A minibinder against a Listeria DUF2786 domain-containing protein

The surface that the binder covered on this DUF2786 domain-containing protein from Listeria comprised two short strands, their adjoining loops and parts of nearby helices. It offered exposed backbone, aromatic and aliphatic side chains, and several basic residues. All structures and binding outcomes here were computed with a model, not measured.

Target sequence: MSESILRKIQKLFDLASDADDEEAKTAILRARDLMAKHNISEDQIKEGGSVENHAEAKVISRFVKETKRSDLLSKLCSVVSTQFRCGYYNSRTKNRNALFIYGFERDVDIAEATFHYAFASMEYCSKRYRKKIKILNRRLSTTDANYKVKSYMLGYIEGLEDALQNQKEALIQEGYELAVITPVKVKEFREANLVVGRAMNCNYQDDAARNEGYQEGKKFTENIALEE

Starting binder, 77 residues: SQEQIYPKVEEVLSAELLEIKEEDDYIEYRYRVRYIALGEEQEAEVALMFYDSGLIDADSDSGDADDQGRALLEYLQ

The two are predicted to dock like this:
Amino acid sequence: MSESILRKIQKLFDLASDADDEEAKTAILRARDLMAKHNISEDQIKEGGSVENHAEAKVISRFVKETKRSDLLSKLCSVVSTQFRCGYYNSRTKNRNALFIYGFERDVDIAEATFHYAFASMEYCSKRYRKKIKILNRRLSTTDANYKVKSYMLGYIEGLEDALQNQKEALIQEGYELAVITPVKVKEFREANLVVGRAMNCNYQDDAARNEGYQEGKKFTENIALEE
Amino acid sequence: SQEQIYPKVEEVLSAELLEIKEEDDYIEYRYRVRYIALGEEQEAEVALMFYDSGLIDADSDSGDADDQGRALLEYLQ
């Protein structure tokens, strides 16, 4: 991988970390596009020249967030990690849940940045949504408001998943399938070290709230199309 | 629903019995369990519930109760 491409990717990560607008979202998705196209070039190198790169790659895991909302935030973490050639796991201590992302270091860098941006964006959008529904119904109870906000957040995560999946499918159509598929070593890490536990129910069924969240989450990738 | 993914119990190091509760249709044994996961020592309070029907269930204050319960049962045998 050329140093010019790596520097461009690092600048996009730095921009995404400092920005809290559409430019940050575009930078994350542009970094994914560049990493995918660069990784395919490296994967095409014949064994005579580059076998050591595969042997030296290590799966790392990284703490990304501690939360009491394990149902929604584990779903967000799962969606993001899966879309960026990574996986996730929970590490629960007492009454708190820590979320970790694992994969190759560069993939983890992208997935971590994407998770934090998506989380911050979802929180901002859901706070605005909460204010809107309280204005529309002054008598809305806290319990009912919380249910609508959770439905909105679930929808947001579903829209984000669809947006990222559409980007992934576009990359596959462009011939970059190997660069978007989770590496064998990452799958082996999961099989050797992790178990599937009991599922958490994300049964938030306010359809209007969920649809509003979905439309907002789906906008996550809109700026990528404009930059082509 | 969302699958919860946890570190696998590699090895139980110790199990200290904390409490026994007798209920109408099961007996609960609660342990402080020290174990290895992801190459590091971890700790959990794990309960094993032995039902009159023969069913054995598990509960935990951390991690995956089913995997921890399995590992604890194997350790106690």

The binder's first strand hydrogen-bonded to the backbone of target Asn90 and Val195, while its Asp57 and Asp66 formed salt bridges with target Arg198.

The mutant A37T+E74A scored above the starting binder. Neither position, one in a strand and one in the helix, touched the target steadily before or after, so the contacts did not explain the gain. Threonine generally suits strands and alanine helices, which may have helped the fold. This became the working design.

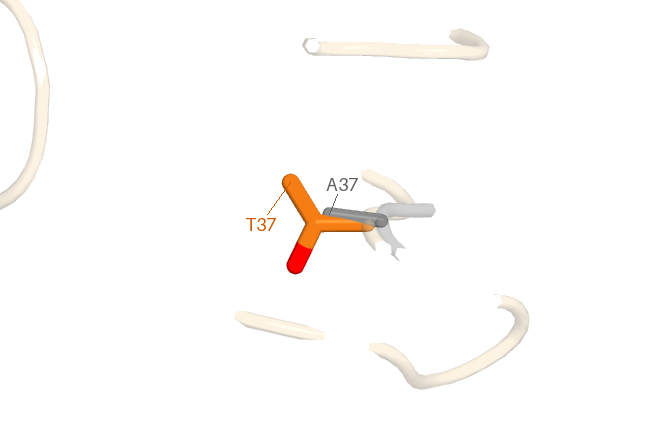
A37T, with no target residue near enough to draw; close-ups show old side chains in gray, new ones in orange and target residues in blue. The close-ups each come from a single predicted structure, whose polar contacts are dashed; a bond that most other predictions lack is treated as absent in the text.

Q2Y+I5F came out behind the working design in the prediction. In the binder's N-terminal loop, Tyr2 lost glutamine's contacts with target Ser74, Lys75 and Tyr88. Phe5 kept isoleucine's hydrophobic neighbours, target Tyr88, Tyr89, Leu194 and Val196, and reached Arg190, but the salt bridges to target Arg198 disappeared. The extra bulk may have disturbed the fit.

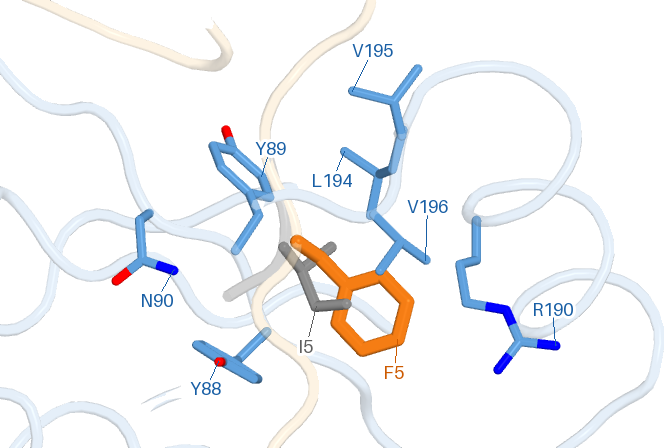
I5F beside target Tyr88, Tyr89, Arg190, Leu194 and Val196.

R32H+A65P scored about level with the working design. Strand position 32 had no lasting target contact with either residue. At the start of the binder's helix, Pro65 rested against target Arg198, which alanine had only grazed. Neither mutation was kept.

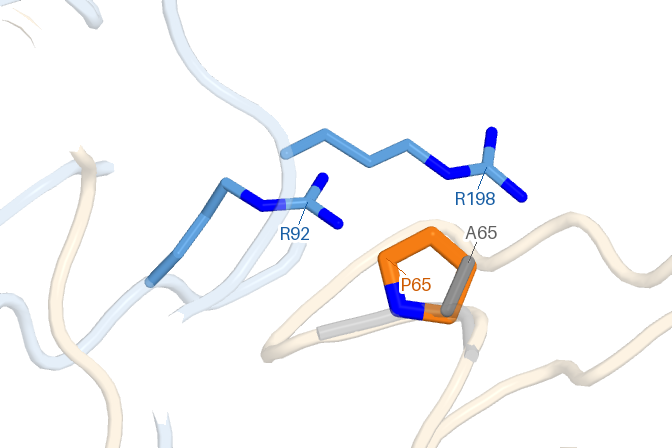
A65P with target Arg92 and Arg198.

With Q4V+D66Q, the prediction fell below the working design. Val4 retained the backbone bond to target Gly197, but had no amide to replace glutamine's hydrogen bonds to Ser74 and Asn90. Neutral Gln66 gave up the salt bridge to target Arg198. Either polar loss could have been responsible.

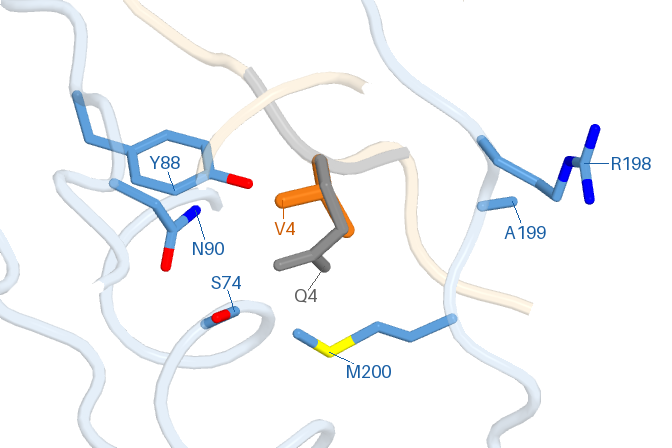
Q4V near target Ser74, Asn90 and Met200.

I5Q+Y6I, both in the first strand, came out far behind. The backbone pairing survived, but Gln5 lost touch with target Leu194 and Val196, and Ile6 no longer reached Gly197 as tyrosine had. A polar amide was probably a poor substitute for isoleucine among hydrophobic neighbours.

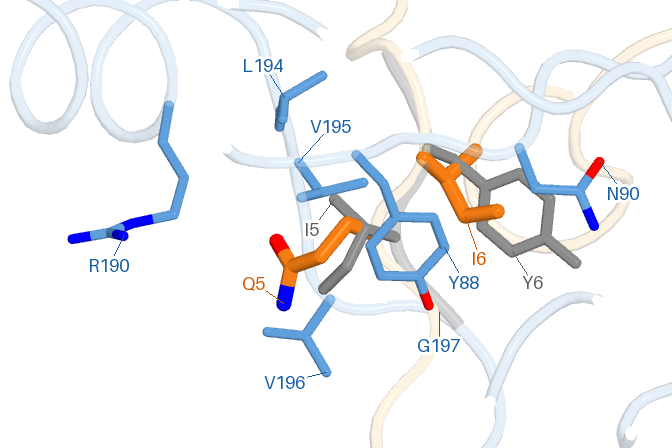
I5Q and Y6I with target Tyr88, Asn90, Leu194, Val196 and Gly197.

E3M+I5V scored below the working design. Met3 preserved the loop's contacts and added target Ala199, while Val5, one carbon shorter than isoleucine, no longer reached target Val196. This suggested an underfilled site, although the removal of the glutamate might also have mattered.

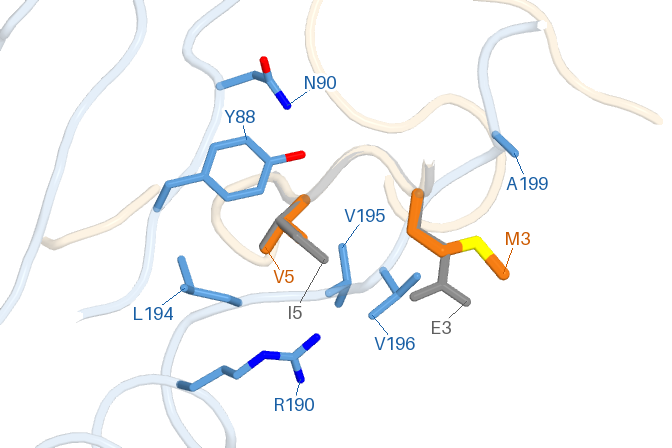
I5V and E3M near target Tyr88, Leu194, Val196 and Ala199.

The prediction placed L38I+D66E behind the working design. Loop residue Ile38 kept leucine's contacts with target Tyr89 and Asn193 and added Phe189. Glu66 conserved the charge yet lost the salt bridge to target Arg198, which suggested that side-chain length mattered there too.

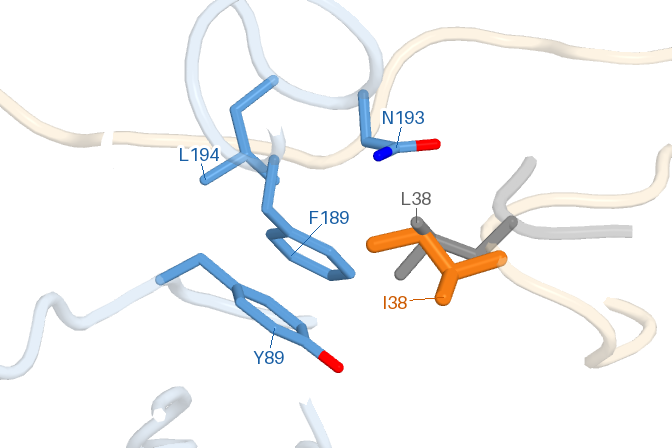
L38I beside target Tyr89, Phe189 and Asn193.

S62E+A65Q scored far below the working design. In the loop before the binder's helix, Glu62 traded serine's contact with target Arg92 for one with Lys94, forming no salt bridge. Gln65 leaned on target Arg198, but the backbone of binder Ala58 lost its bond to that arginine. Longer side chains may have crowded this turn.

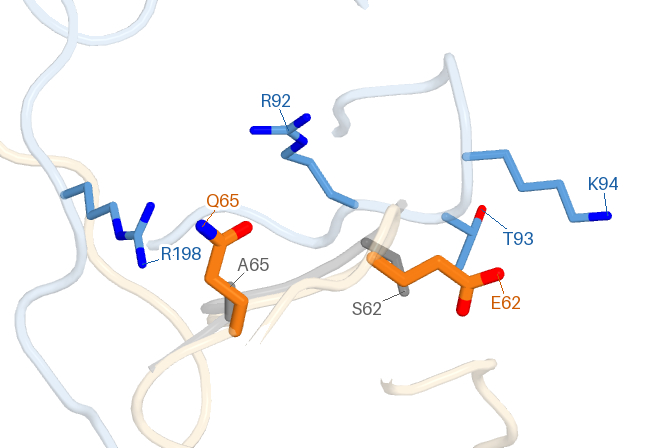
S62E and A65Q with target Arg92, Thr93, Lys94 and Arg198.

P7T+L38Q came out far behind, and the model could not place it reliably. Binder Pro7 and Leu38 had both lain against target Tyr89, with proline also touching Leu194. Making both more polar plausibly spoiled this patch, though no new contacts could be trusted.

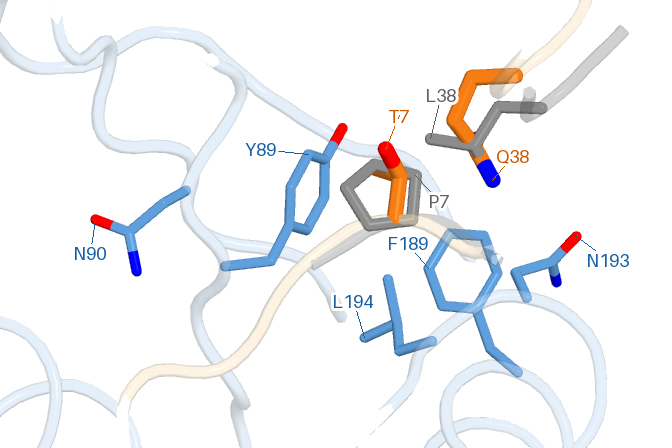
P7T and L38Q near target Tyr89, Asn193 and Leu194.

A65P+Q68F scored far above the working design and replaced it. Pro65 again settled against target Arg198, and binder Asp61 gained backbone hydrogen bonds to target Lys94 and Asn95. Helix residue Phe68, like the glutamine before it, made no steady target contact. Proline suits a helix's first turn and phenylalanine may have firmed up the fold, together positioning the preceding loop. Since A65P had brought no gain alongside R32H, proline alone could not be credited.

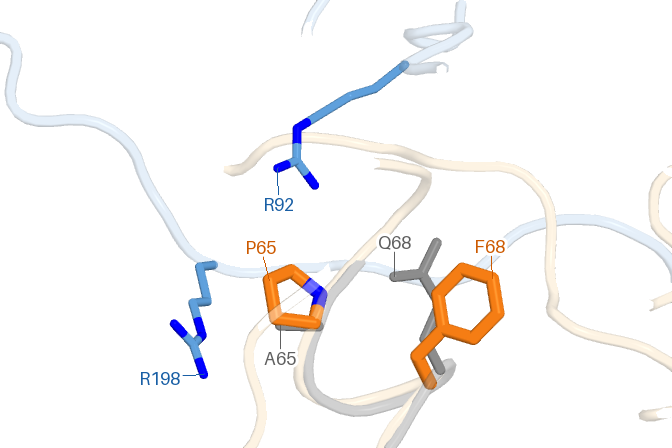
A65P and Q68F with target Arg92 and Arg198.

Against this new working design, I5Q+L38N came out far behind, with no dependable binding pose. Both mutations put amides in place of hydrocarbon side chains that had touched target Tyr89. Losing that nonpolar cover was a likely cause.

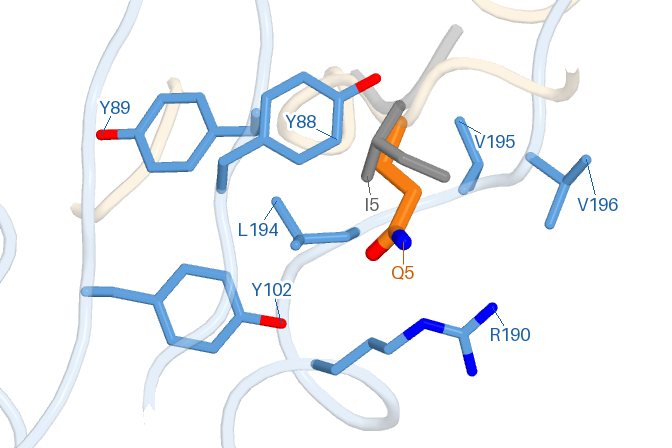
I5Q among target Tyr88, Tyr89, Leu194 and Val196.

For Q4N+Y6D, the score lay far below the working design. The shorter Asn4 lost target Ser74 and Met200 while gaining bonds to Arg92 and the Arg198 backbone. Asp6 hydrogen-bonded to target Asn90 but gave up the tyrosine's contacts with Arg92 and Gly197. New hydrogen bonds apparently could not make up for the lost reach and surface.

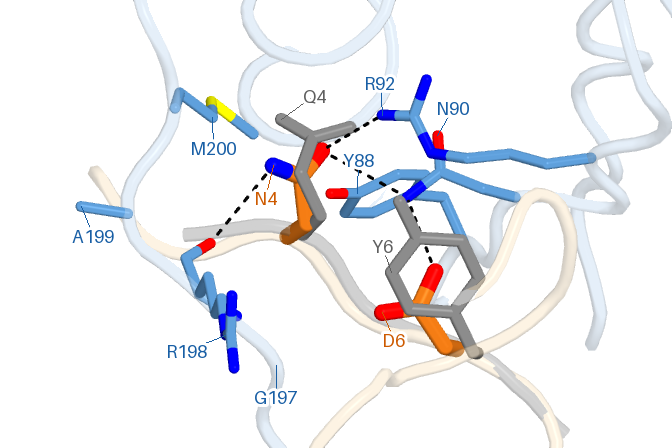
Q4N and Y6D with target Asn90, Arg92, Gly197, Arg198 and Met200.

Q2L+Y6W fell far behind in the prediction, which left its placement uncertain. Binder Gln2 had touched target Lys75, and Tyr6 had lain against Asn90, Arg92 and Gly197. Tryptophan may have been too large, or leucine ill suited to the polar edge.

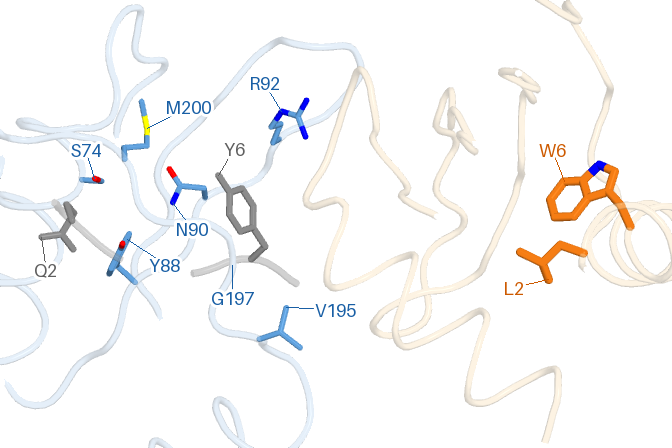
Q2L and Y6W laid onto the earlier design's pose, near target Ser74, Asn90, Arg92, Gly197 and Met200.

Q2I+D61L scored far below the working design. Ile2 broadened its contacts from target Lys75 to Asp71, Leu72 and Cys202. Leu61, however, lost aspartate's backbone bonds to target Lys94 and Asn95 and merely brushed Arg92, while binder Ser62 lost its bonds too. Aspartate may have been holding this loop in shape.

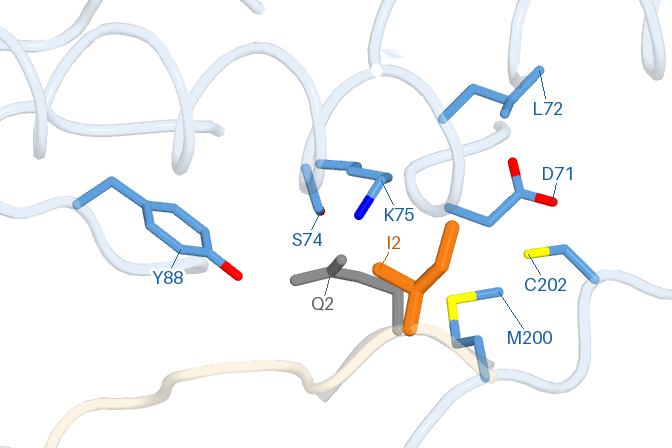
Q2I near target Asp71, Leu72, Lys75 and Cys202.

P7V+A58D came out far behind, and the binder shifted on the target. Val7 kept target Tyr89 and gained Ser91 and a backbone bond to Asn90, but lost Leu194. Strand residue Asp58 formed a salt bridge with target Arg92, while alanine's backbone bond to Arg198 vanished. The new pairings seemingly came at the expense of the original alignment.

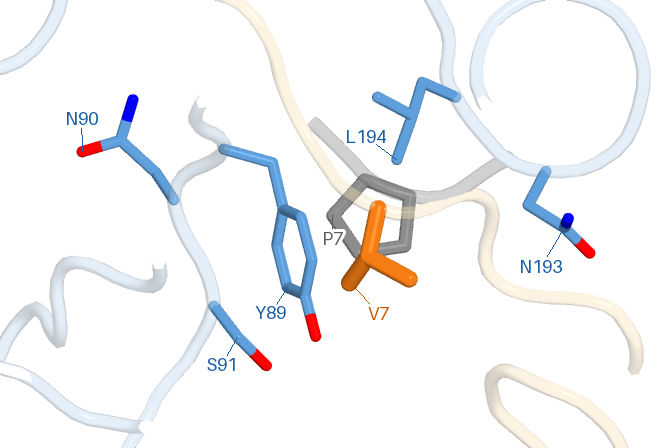
P7V with target Tyr89, Asn90, Ser91 and Leu194.

I5Y+G63Q scored below the working design. Tyr5 reached target Arg190 but lost Tyr88, and binder Gln4 lost its bond to target Ser74. Loop residue Gln63 kept glycine's bonds to target Arg92 and added one to Ser91. As with phenylalanine, a ring at position 5 may have fitted less well than isoleucine.

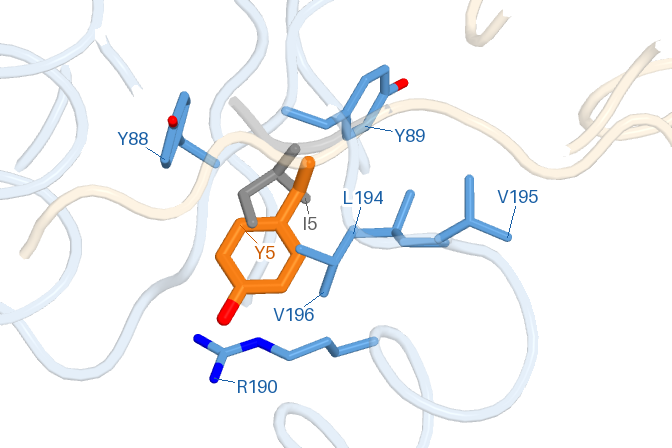
I5Y among target Tyr88, Tyr89, Arg190, Leu194 and Val196.

The best design overall was A37T+E74A+A65P+Q68F, which scored far above the start and had a confidently predicted interface.

Final binder: SQEQIYPKVEEVLSAELLEIKEEDDYIEYRYRVRYITLGEEQEAEVALMFYDSGLIDADSDSGDPDDFGRALLAYLQ

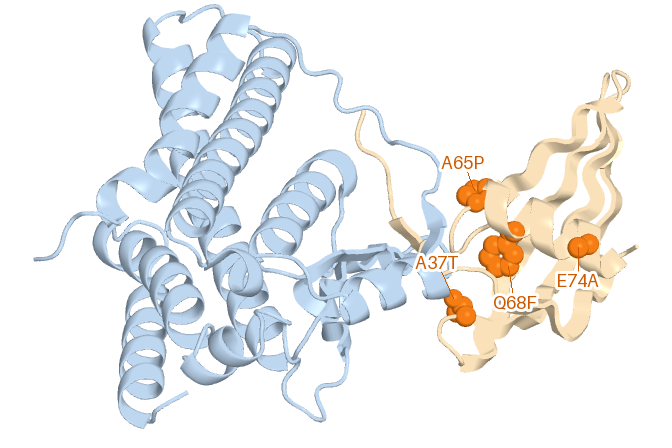
The final complex, with the target in pale blue, the binder in pale orange and the mutated side chains as orange spheres.

The predictions favored a binder strand paired with target Asn90 and Val195, with Ile5 filling the site lined by Tyr88, Tyr89, Leu194 and Val196. Mutants with smaller, aromatic or polar residues there all fell behind. Around it, they favored the binder's nonpolar Pro7 and Leu38 against target Tyr89, Tyr6 across Asn90 and Arg92, and glutamines at positions 2 and 4, the latter long enough to bond to target Ser74.

On the basic side of the target, the predictions favored binder Asp57 and Asp66 for Arg198, and a loop of compact Asp61, Ser62 and Gly63 bonding to Arg92, Lys94 and Asn95, followed by a helix carrying Pro65 and Phe68. Because mutations came in pairs, these individual preferences remained inferences. The changes to avoid appeared to be polar residues on the hydrophobic patch, bulk in that loop, and new contacts gained at the cost of existing backbone bonds.